# Mutations in a nanobody designed against a Clostridium PRD domain-containing protein

The target was a PRD domain-containing protein from Clostridium.

Target sequence: MNLMTRLVILKDAGQIDQNIHGDIIKIIDMFDEKYNIKLTEENASMLITHLAISFKRIKIGETVNPIEEIMYEEIRADKNYKKAEAIFKDIEVTIGKSINDNEKGFIIMHLCSLLHNEDTDKNTDENIIKDV

Starting nanobody, numbered sequentially rather than by an antibody scheme: EVQLVESGGGLVQAGGSLRLSCAASGFNARFNIMGWYRQAPGKQRVVVASITPRGFTYYPDSVKGRFTISRDNAKNTVYLQMNSLKPEDTAVYYCAKKIPTAPGIEIHWGQGTQVTVSS

Predicted complex (target, then binder):
Amino acid sequence: MNLMTRLVILKDAGQIDQNIHGDIIKIIDMFDEKYNIKLTEENASMLITHLAISFKRIKIGETVNPIEEIMYEEIRADKNYKKAEAIFKDIEVTIGKSINDNEKGFIIMHLCSLLHNEDTDKNTDENIIKDV
Amino acid sequence: EVQLVESGGGLVQAGGSLRLSCAASGFNARFNIMGWYRQAPGKQRVVVASITPRGFTYYPDSVKGRFTISRDNAKNTVYLQMNSLKPEDTAVYYCAKKIPTAPGIEIHWGQGTQVTVSS
């Protein structure tokens, strides 16, 4: 399965609409064009799925509980936090929409995980959450 | 396969101390958010301690200053030191692996160990 197939499945199941599908495609293109990161099923299935479902929640006015403060402290201490925060802002610019604070922490956590995998030859610091 | 095995529970007099252990297998506890929860009869399971990979900790006010979570990475084991125990601390205590997911937190539980504090 690839990410494009994943998005079609989510749309066909009624989990996202055509507008959300299009927004996710723009984000995938932005990662390649601006950051030279090709998102794949292997490296980004969780990130892409989370984004899609977060955008649906925002569209229909649903909320989630914010990430626990202890987890946010862990994220803020991540070496990739500043870059993940910058990418998060680029996601908002790409889709022309704000993402609320309740979703932000979870998205930044997935971005930190993605960035750690892309930076595998730089260090052996293993203080990030590995199961995200 | 993720497994969490608690030990160290038992009967203790009020004011006493116990140290619980959680042996983890199937994953590396040092890279995960780990926690201890407790459940008194007829009550819901509630957190009493959490620790992150970088060592940030959380305790609710009911146990803060009395309970300490720690980790021995060489043994892949998480501990809960419980001091100044009160009858209200009587519960089954569960080790937990916390997994942040979309949209929330998924928890893998151990089997639990009984702690009984007598007056």
């Amino acid at each position: 399965m690839n990410l494009m197939t994943r998005l079609v499945i989510l749309k066909d199941a009624g989990q996202i609409d055509q507008n959300i599908h299009g927004d996710i495609i723009k984000i995938i293109d932005m990662f390649d064009e601006k950051y030279n990161i090709k998102l794949t099923e292997e490296n980004a299935s969780m990130l892409i799925t989370h984004l899609a479902i977060s955008f649906k929640r925002i569209k229909i006015g649903e909320t989630v509980n914010p990430i626990e403060e202890i987890m946010y402290e862990e994220i803020r201490a991540d070496k990739n936090y500043k870059k993940a925060e910058a990418i998060f802002k680029d996601i908002e610019v790409t889709i022309g929409k704000s993402i609320n604070d309740n979703e932000k922490g979870f998205i930044i956590m997935h971005l930190c995980s993605l960035l750690h995998n892309e930076d595998t030859d730089k260090n052996t610091d293993e203080n990030i959450i590995k199961d995200v | 396969e993720v497994q969490l095995v608690e030990s160290g529970g038992g009967l203790v007099q009020a004011g006493g101390s116990l140290r619980l252990s959680c042996a983890a297998s199937g994953f590396n506890a040092r890279f995960n958010i780990m926690g201890w929860y407790r459940q008194a009869p007829g009550k819901q399971r509630v957190v009493v301690a959490s620790i992150t990979p970088r060592g940030f900790t959380y305790y609710p006010d009911s146990v803060k200053g009395r309970f300490t979570i720690s980790r021995d990475n060489a043994k892949n084991t998480v501990y809960l030191q419980m001091n100044s125990l009160k009858p209200e601390d009587t519960a089954v205590y569960y080790c937990a692996k916390k997994i942040p997911t979309a949209p929330g937190i998924e928890i893998h539980w151990g089997q639990g160990t009984q702690v009984t504090v007598s007056s």

All structures and binding effects described here were predicted by computation, and none was measured experimentally.

## R54S and I99V

Put simply, R54S with I99V was predicted to make the binder stick to the target less tightly than the starting design. In CDR2, R54 had formed salt bridges with target E74 and D78, hydrogen-bonded to E74 and N127, and rested against A77. I99 in CDR3 had only grazed target D131. The mutant could not be placed reliably and was dropped. Serine was probably too short to replace arginine, although the mutations were not tested separately.

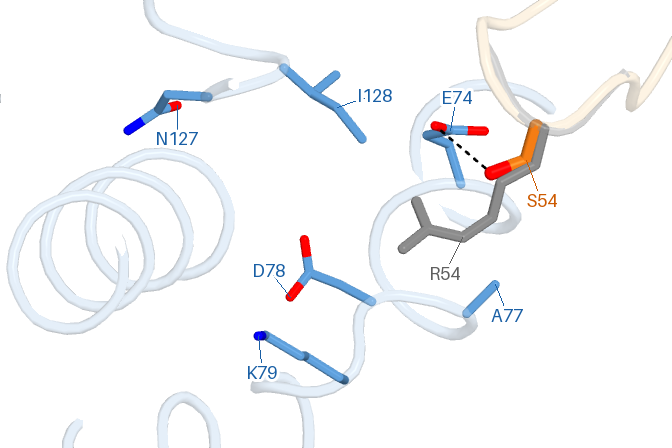
R54S, with the old side chain in gray, the new one in orange, and target residues including E74, A77, D78 and N127 in blue. Dashes in these pictures mark polar contacts in a single prediction; the discussion ignores those that don't recur across predictions.

## N32S and K98E

With N32S and K98E, the binder was expected to bind far less avidly, and the starting design remained the current lead. K98 in CDR3 had formed a salt bridge with target E68, whereas N32 in CDR1 had only brushed target D131. No dependable binding mode emerged, but glutamate at 98 would plausibly turn an attraction into a repulsion.

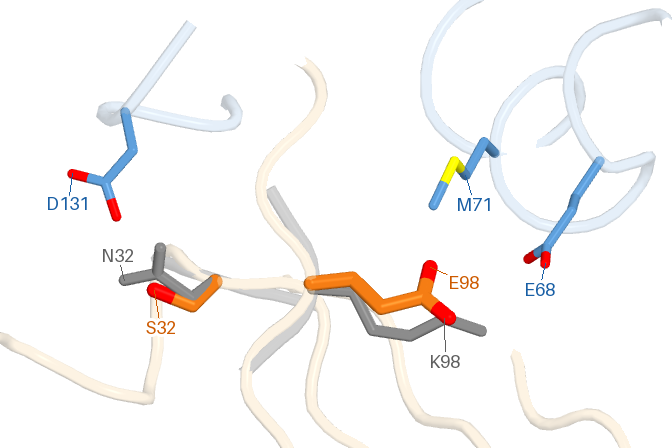
K98E and N32S, laid onto the earlier design's pose, near target E68, M71 and D131.

## F56Y and A102G

F56Y with A102G, compared with the current lead, was predicted to reduce affinity sharply and was not kept. F56 in CDR2 had lain against target helix residues E73, E74 and A77, and A102 in CDR3 against target H50. The mutant's contacts were uncertain. The added hydroxyl may have fitted poorly against the helix, or glycine may have lost a contact and loosened the loop.

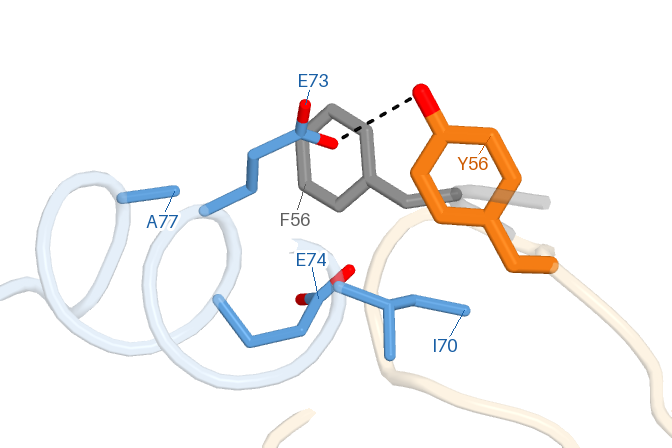
F56Y with target I70, E73, E74 and A77.

## T101F and A102S

T101F and A102S made the modelled binder stick less tightly, so the current lead stood. Within CDR3, T101 had made no lasting contact, while A102 had met target H50. Without a reliable structure for the mutant, the cause remained open: a bulky ring could have crowded the loop, or serine could have suited H50 less well than alanine did.

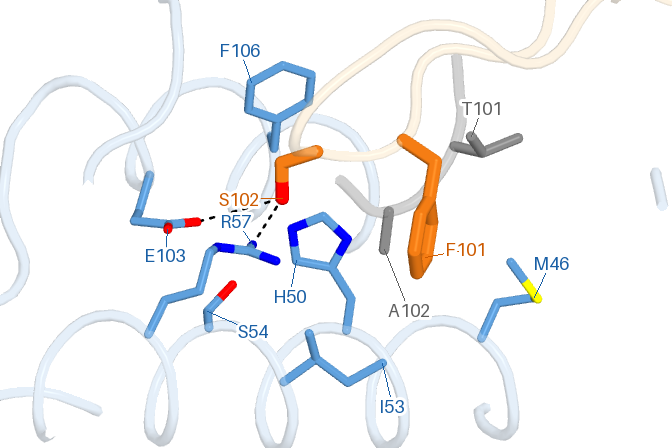
T101F and A102S among target residues including M46, H50, I53 and F106.

## F31S and Y58A

With F31S and Y58A, the binder was expected to bind about as avidly as before, and the pair was not adopted. F31 in CDR1 had contacted E126 and K130 near the target's C-terminus, with a backbone hydrogen bond to K130. Serine held no steady contact, and binder P53 and R54 also let go of target I129 and N127, respectively. In CDR2, alanine at 58 still reached target I70. The C-terminal contacts therefore seemed to contribute little.

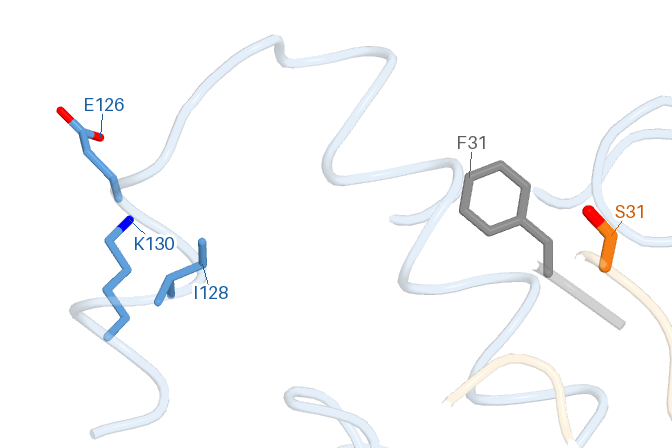
F31S with target E126, I128 and K130.

## T101A and I105H

Relative to the current lead, T101A with I105H was predicted to reduce affinity greatly and was discarded. In CDR3, I105 had made a hydrophobic contact with target M71, while T101 had no regular partner. The more polar histidine was thus the likelier cause, though the mutant gave no trustworthy pose to support this.

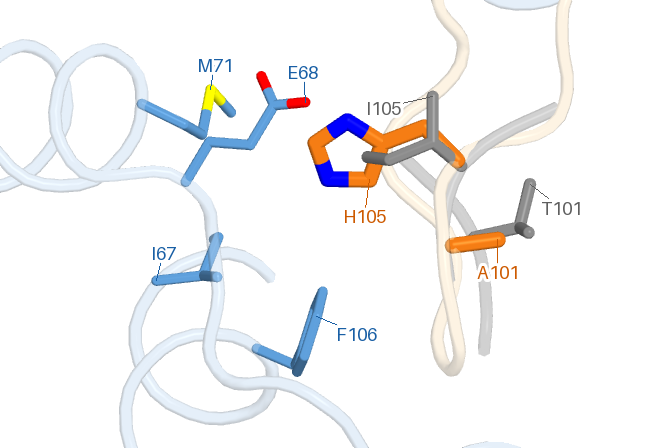
T101A and I105H with target I67, E68, M71 and F106.

## F56Y and K98E

In short, F56Y with K98E was predicted to make the binder hold the target far less tightly, leaving the current lead unchanged. The mutations altered the ring lying against target E73, E74 and A77 and reversed the charge paired with target E68. The new contacts could not be established. Both mutations had appeared in earlier, much poorer mutants, which cast suspicion on each without isolating either.

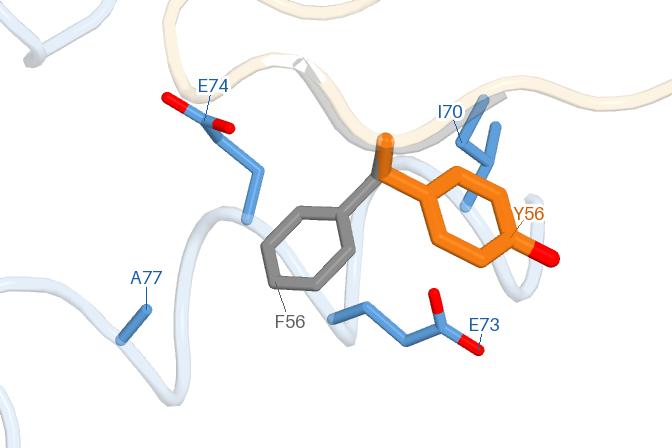
F56Y, laid onto the earlier design's pose, with target I70, E73, E74 and A77.

## I51Q and F56R

With I51Q and F56R in CDR2, the binder was expected to bind much less avidly, and neither was retained. I51 had only skimmed target I70, whereas F56 had covered part of the E73–A77 stretch. Arginine might seem a good match for the glutamates there, but no convincing complex was obtained. This surface may have favored a flat, nonpolar ring over a complementary charge, or I51Q may have disturbed the loop.

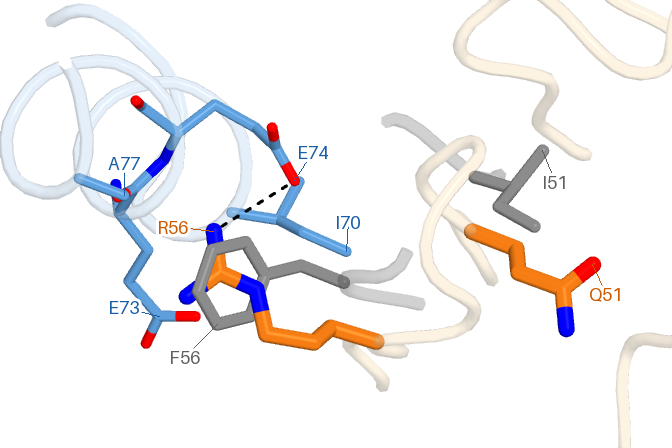
I51Q and F56R with target I70, E73, E74 and A77.

## I99V and P103D

I99V with P103D, compared with the current lead, was predicted to enhance affinity, and both CDR3 mutations were carried forward. P103 had lightly touched target H50, R57 and V64; aspartate made similarly light contact with H50, I53 and R57. Valine at 99 gave up a marginal contact with target D131.

An acidic side chain near target R57 may have helped, although no salt bridge was seen. The contacts did not readily explain the gain, since binder F31 lost its packing with target K130, binder A102 its packing with H50, and binder R54 its hydrogen bond to the E74 backbone.

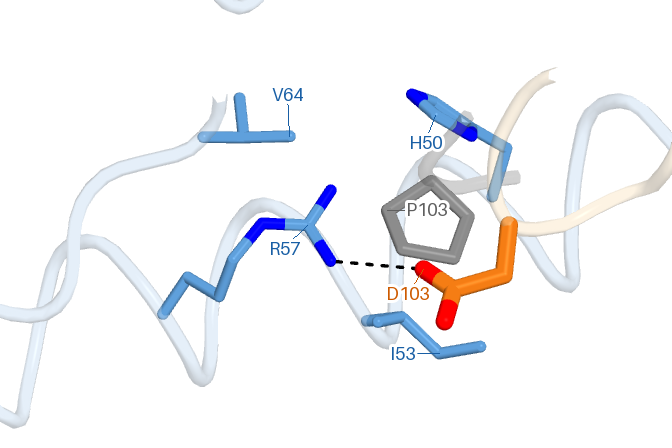
P103D with target H50, I53, R57 and V64.

## N32Y and M34E

Put simply, N32Y and M34E made the modelled binder stick far more tightly, and this mutant became the current lead. Neither CDR1 position had been in steady contact beforehand. Afterward, Y32 just reached target M71 and E34 still had no partner, but the binder had shifted on the target. Its R30 gained a salt bridge with target D78 and both hydrogen-bonded to and lay against H116, while its F56 left target A77 and its I105 left M71.

In this pose, binder F31 sat among target M71, E74, I75, D78, M109 and C112. The benefit was probably indirect, arising from how CDR1 was presented, and could not be assigned to either mutation alone.

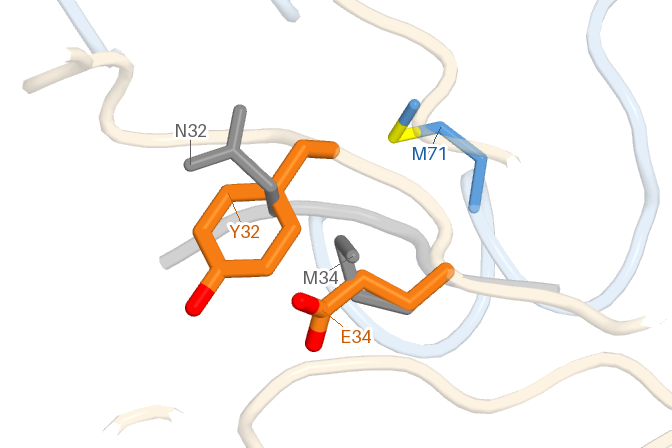
N32Y and M34E near target M71, with the old binder laid onto the new pose.

## R30N and R54L

With R30N and R54L, the binder was expected to bind much as before, and the current lead was kept. Asparagine at 30 stayed against target H116 but lost the hydrogen bond to it and the salt bridge with D78. Leucine at 54 still lay against target E74 and A77 and kept the backbone hydrogen bond to E74, though not the bond to A77. Elsewhere, binder F56 regained target A77 and binder Y58 left I70. In this pose, packing at 30 and 54 appeared to matter more than charge.

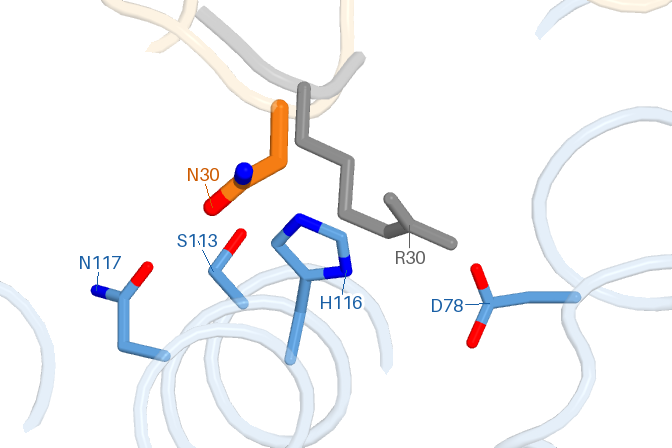
R30N with target D78, S113, H116 and N117.

## F31L and F56N

F31L with F56N, set against the current lead, was predicted to reduce affinity severely and was rejected. Leucine at 31 retained target M71, E74 and M109 but no longer reached I75, D78 or C112. F56 had covered target I70, E73 and E74, whereas asparagine scarcely met E74. New packing by binder K98 and I105 did not compensate. Both mutations removed an aromatic ring, and the reduced coverage probably accounted for the loss.

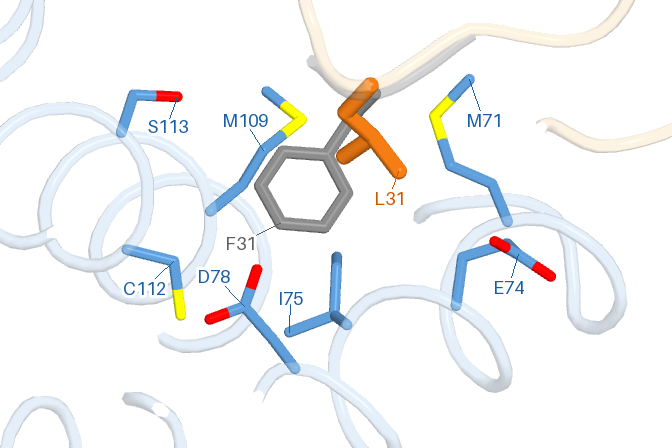
F31L among target residues including M71, I75, M109 and C112.

## S50Y and D103M

S50Y and D103M were predicted to loosen the binder's hold on the target and were not carried forward. S50 in CDR2 had brushed target I70, but tyrosine found no stable contact. Methionine at 103 rested on target I53, as aspartate had in the current lead. The pose shifted, with binder I33 leaving target E68 and binder F56 leaving E73, despite gains such as binder P100 meeting M71. Bulk at 50 may have displaced the binder, or the charge at 103 may have been missed.

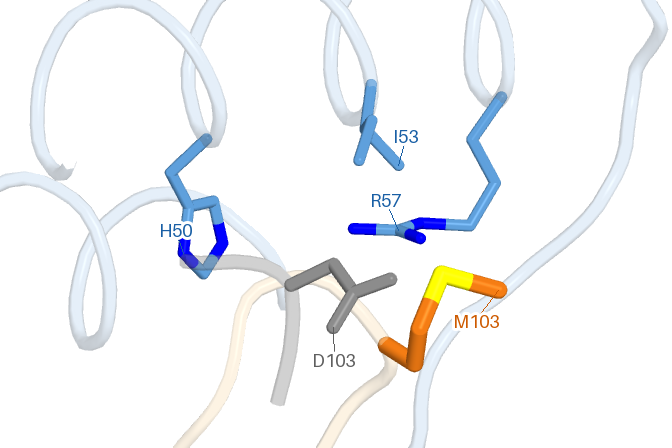
D103M with target H50, I53 and R57.

## S50F and R54Y

With S50F and R54Y, the binder was expected to bind far less avidly, so the current lead remained. S50 had been at the edge of target I70, and R54 had packed against and hydrogen-bonded to target E74 and A77. The mutant's placement was unreliable. Another poor result with a ring at 50 suggested limited room there, although tyrosine at 54 could also have been responsible.

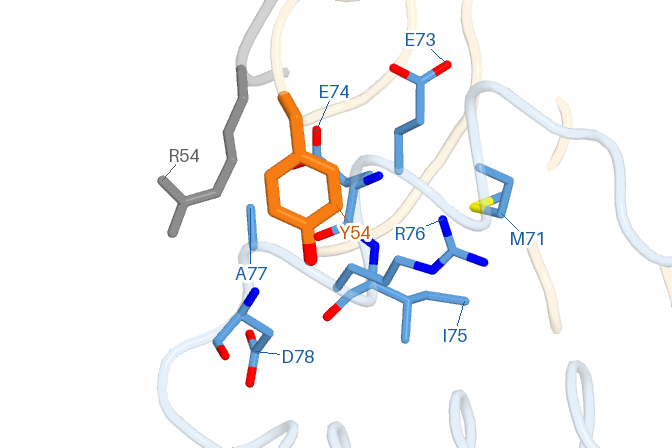
R54Y, laid onto the earlier design's pose, with target residues including E73, E74, A77 and D78.

## R30L and T52L

R30L with T52L, compared with the current lead, was predicted to roughly preserve affinity and was not adopted. Leucine at 30 kept contact with target H116 without arginine's polar bonds. In CDR2, leucine at 52 stayed against target I70 and E74 but lost threonine's hydrogen bond to E74. These polar interactions were apparently dispensable, or were offset by new contacts such as those of binder I105 with target M71 and M109.

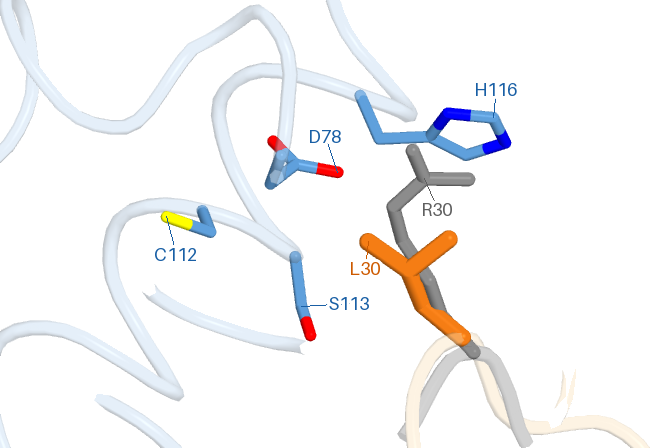
R30L with target D78, C112, S113 and H116.

## F31Q and I33D

In plain terms, F31Q and I33D made the modelled binder stick far less tightly, and both were dropped. Glutamine at 31 did not engage the largely hydrophobic patch that phenylalanine had occupied. I33 in CDR1 had contacted target E68, I70 and M71; aspartate kept M71 but put a negative charge close to E68. The pose moved, and binder R30 lost its salt bridge with target D78. Lost nonpolar contact and charge repulsion may both have contributed.

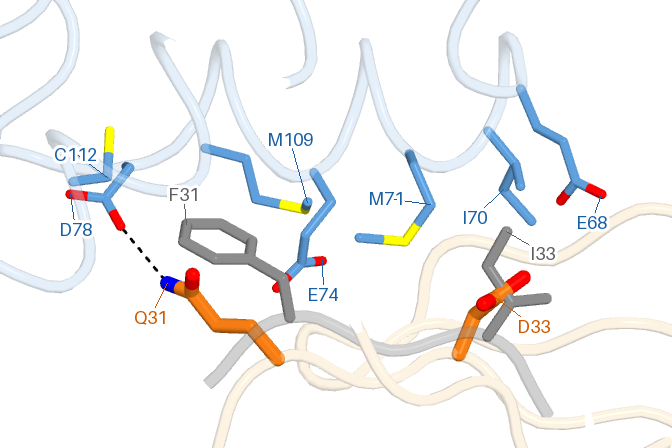
F31Q and I33D with target residues including E68, I70, M71 and M109.

## R30E and F31V

With R30E and F31V, the binder was expected to bind less avidly, and the current lead stayed in place. Glutamate at 30 lost target D78 and H116 and only grazed S113, while valine at 31 made no persistent contact. Binder Y32 settled against target M71 and M109 and hydrogen-bonded to the E68 backbone, which may have partly made up for the missing phenylalanine.

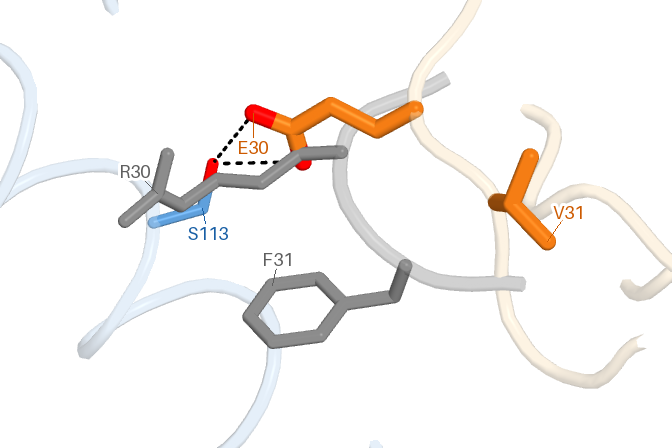
R30E and F31V near target S113, with the old binder laid onto the new pose.

## The design carrying N32Y, M34E, I99V and P103D

The best design overall carried N32Y, M34E, I99V and P103D. It was predicted to bind far better than the starting nanobody, and its interface was modelled with confidence.

Final sequence: EVQLVESGGGLVQAGGSLRLSCAASGFNARFYIEGWYRQAPGKQRVVVASITPRGFTYYPDSVKGRFTISRDNAKNTVYLQMNSLKPEDTAVYYCAKKVPTADGIEIHWGQGTQVTVSS

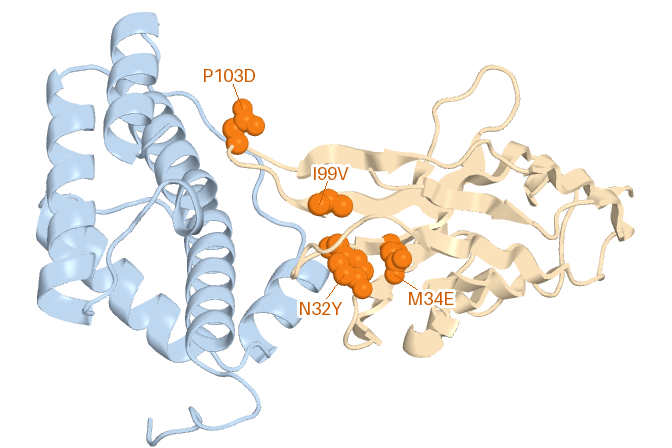
The whole final complex, with the target in pale blue, the binder in pale orange and the side chains that differ from the start as orange spheres.

## What the predictions favored

The predictions favored a binder that covered the target helix around I70, M71 and E74 and the neighboring surface around M109. Phenylalanine was preferred at binder position 56, against target I70, E73 and E74, and at position 31 once it faced target M71, I75, M109 and C112. Hydrophobic I33 and a positive K98, paired with target E68, supported this core. In CDR3, P100, D103 and I105 met target M109, I53 and F106, respectively, and the backbones of T101 and A102 hydrogen-bonded to target H110 and H50. Binder Y32 with E34, and V99 with D103, were favored as pairs despite making little direct contact when introduced.

Binder positions 30, 52 and 54 tolerated replacements that preserved packing, including leucine, and position 58 accepted alanine in the starting pose. The predictions disfavored smaller side chains at 31 in the final pose, more polar ones at 56 or 105, acidic ones at 33 or 98 near target E68, aromatic rings at 50, and glycine or serine at 102. Because every mutant carried two mutations, these preferences at single positions remained inferences.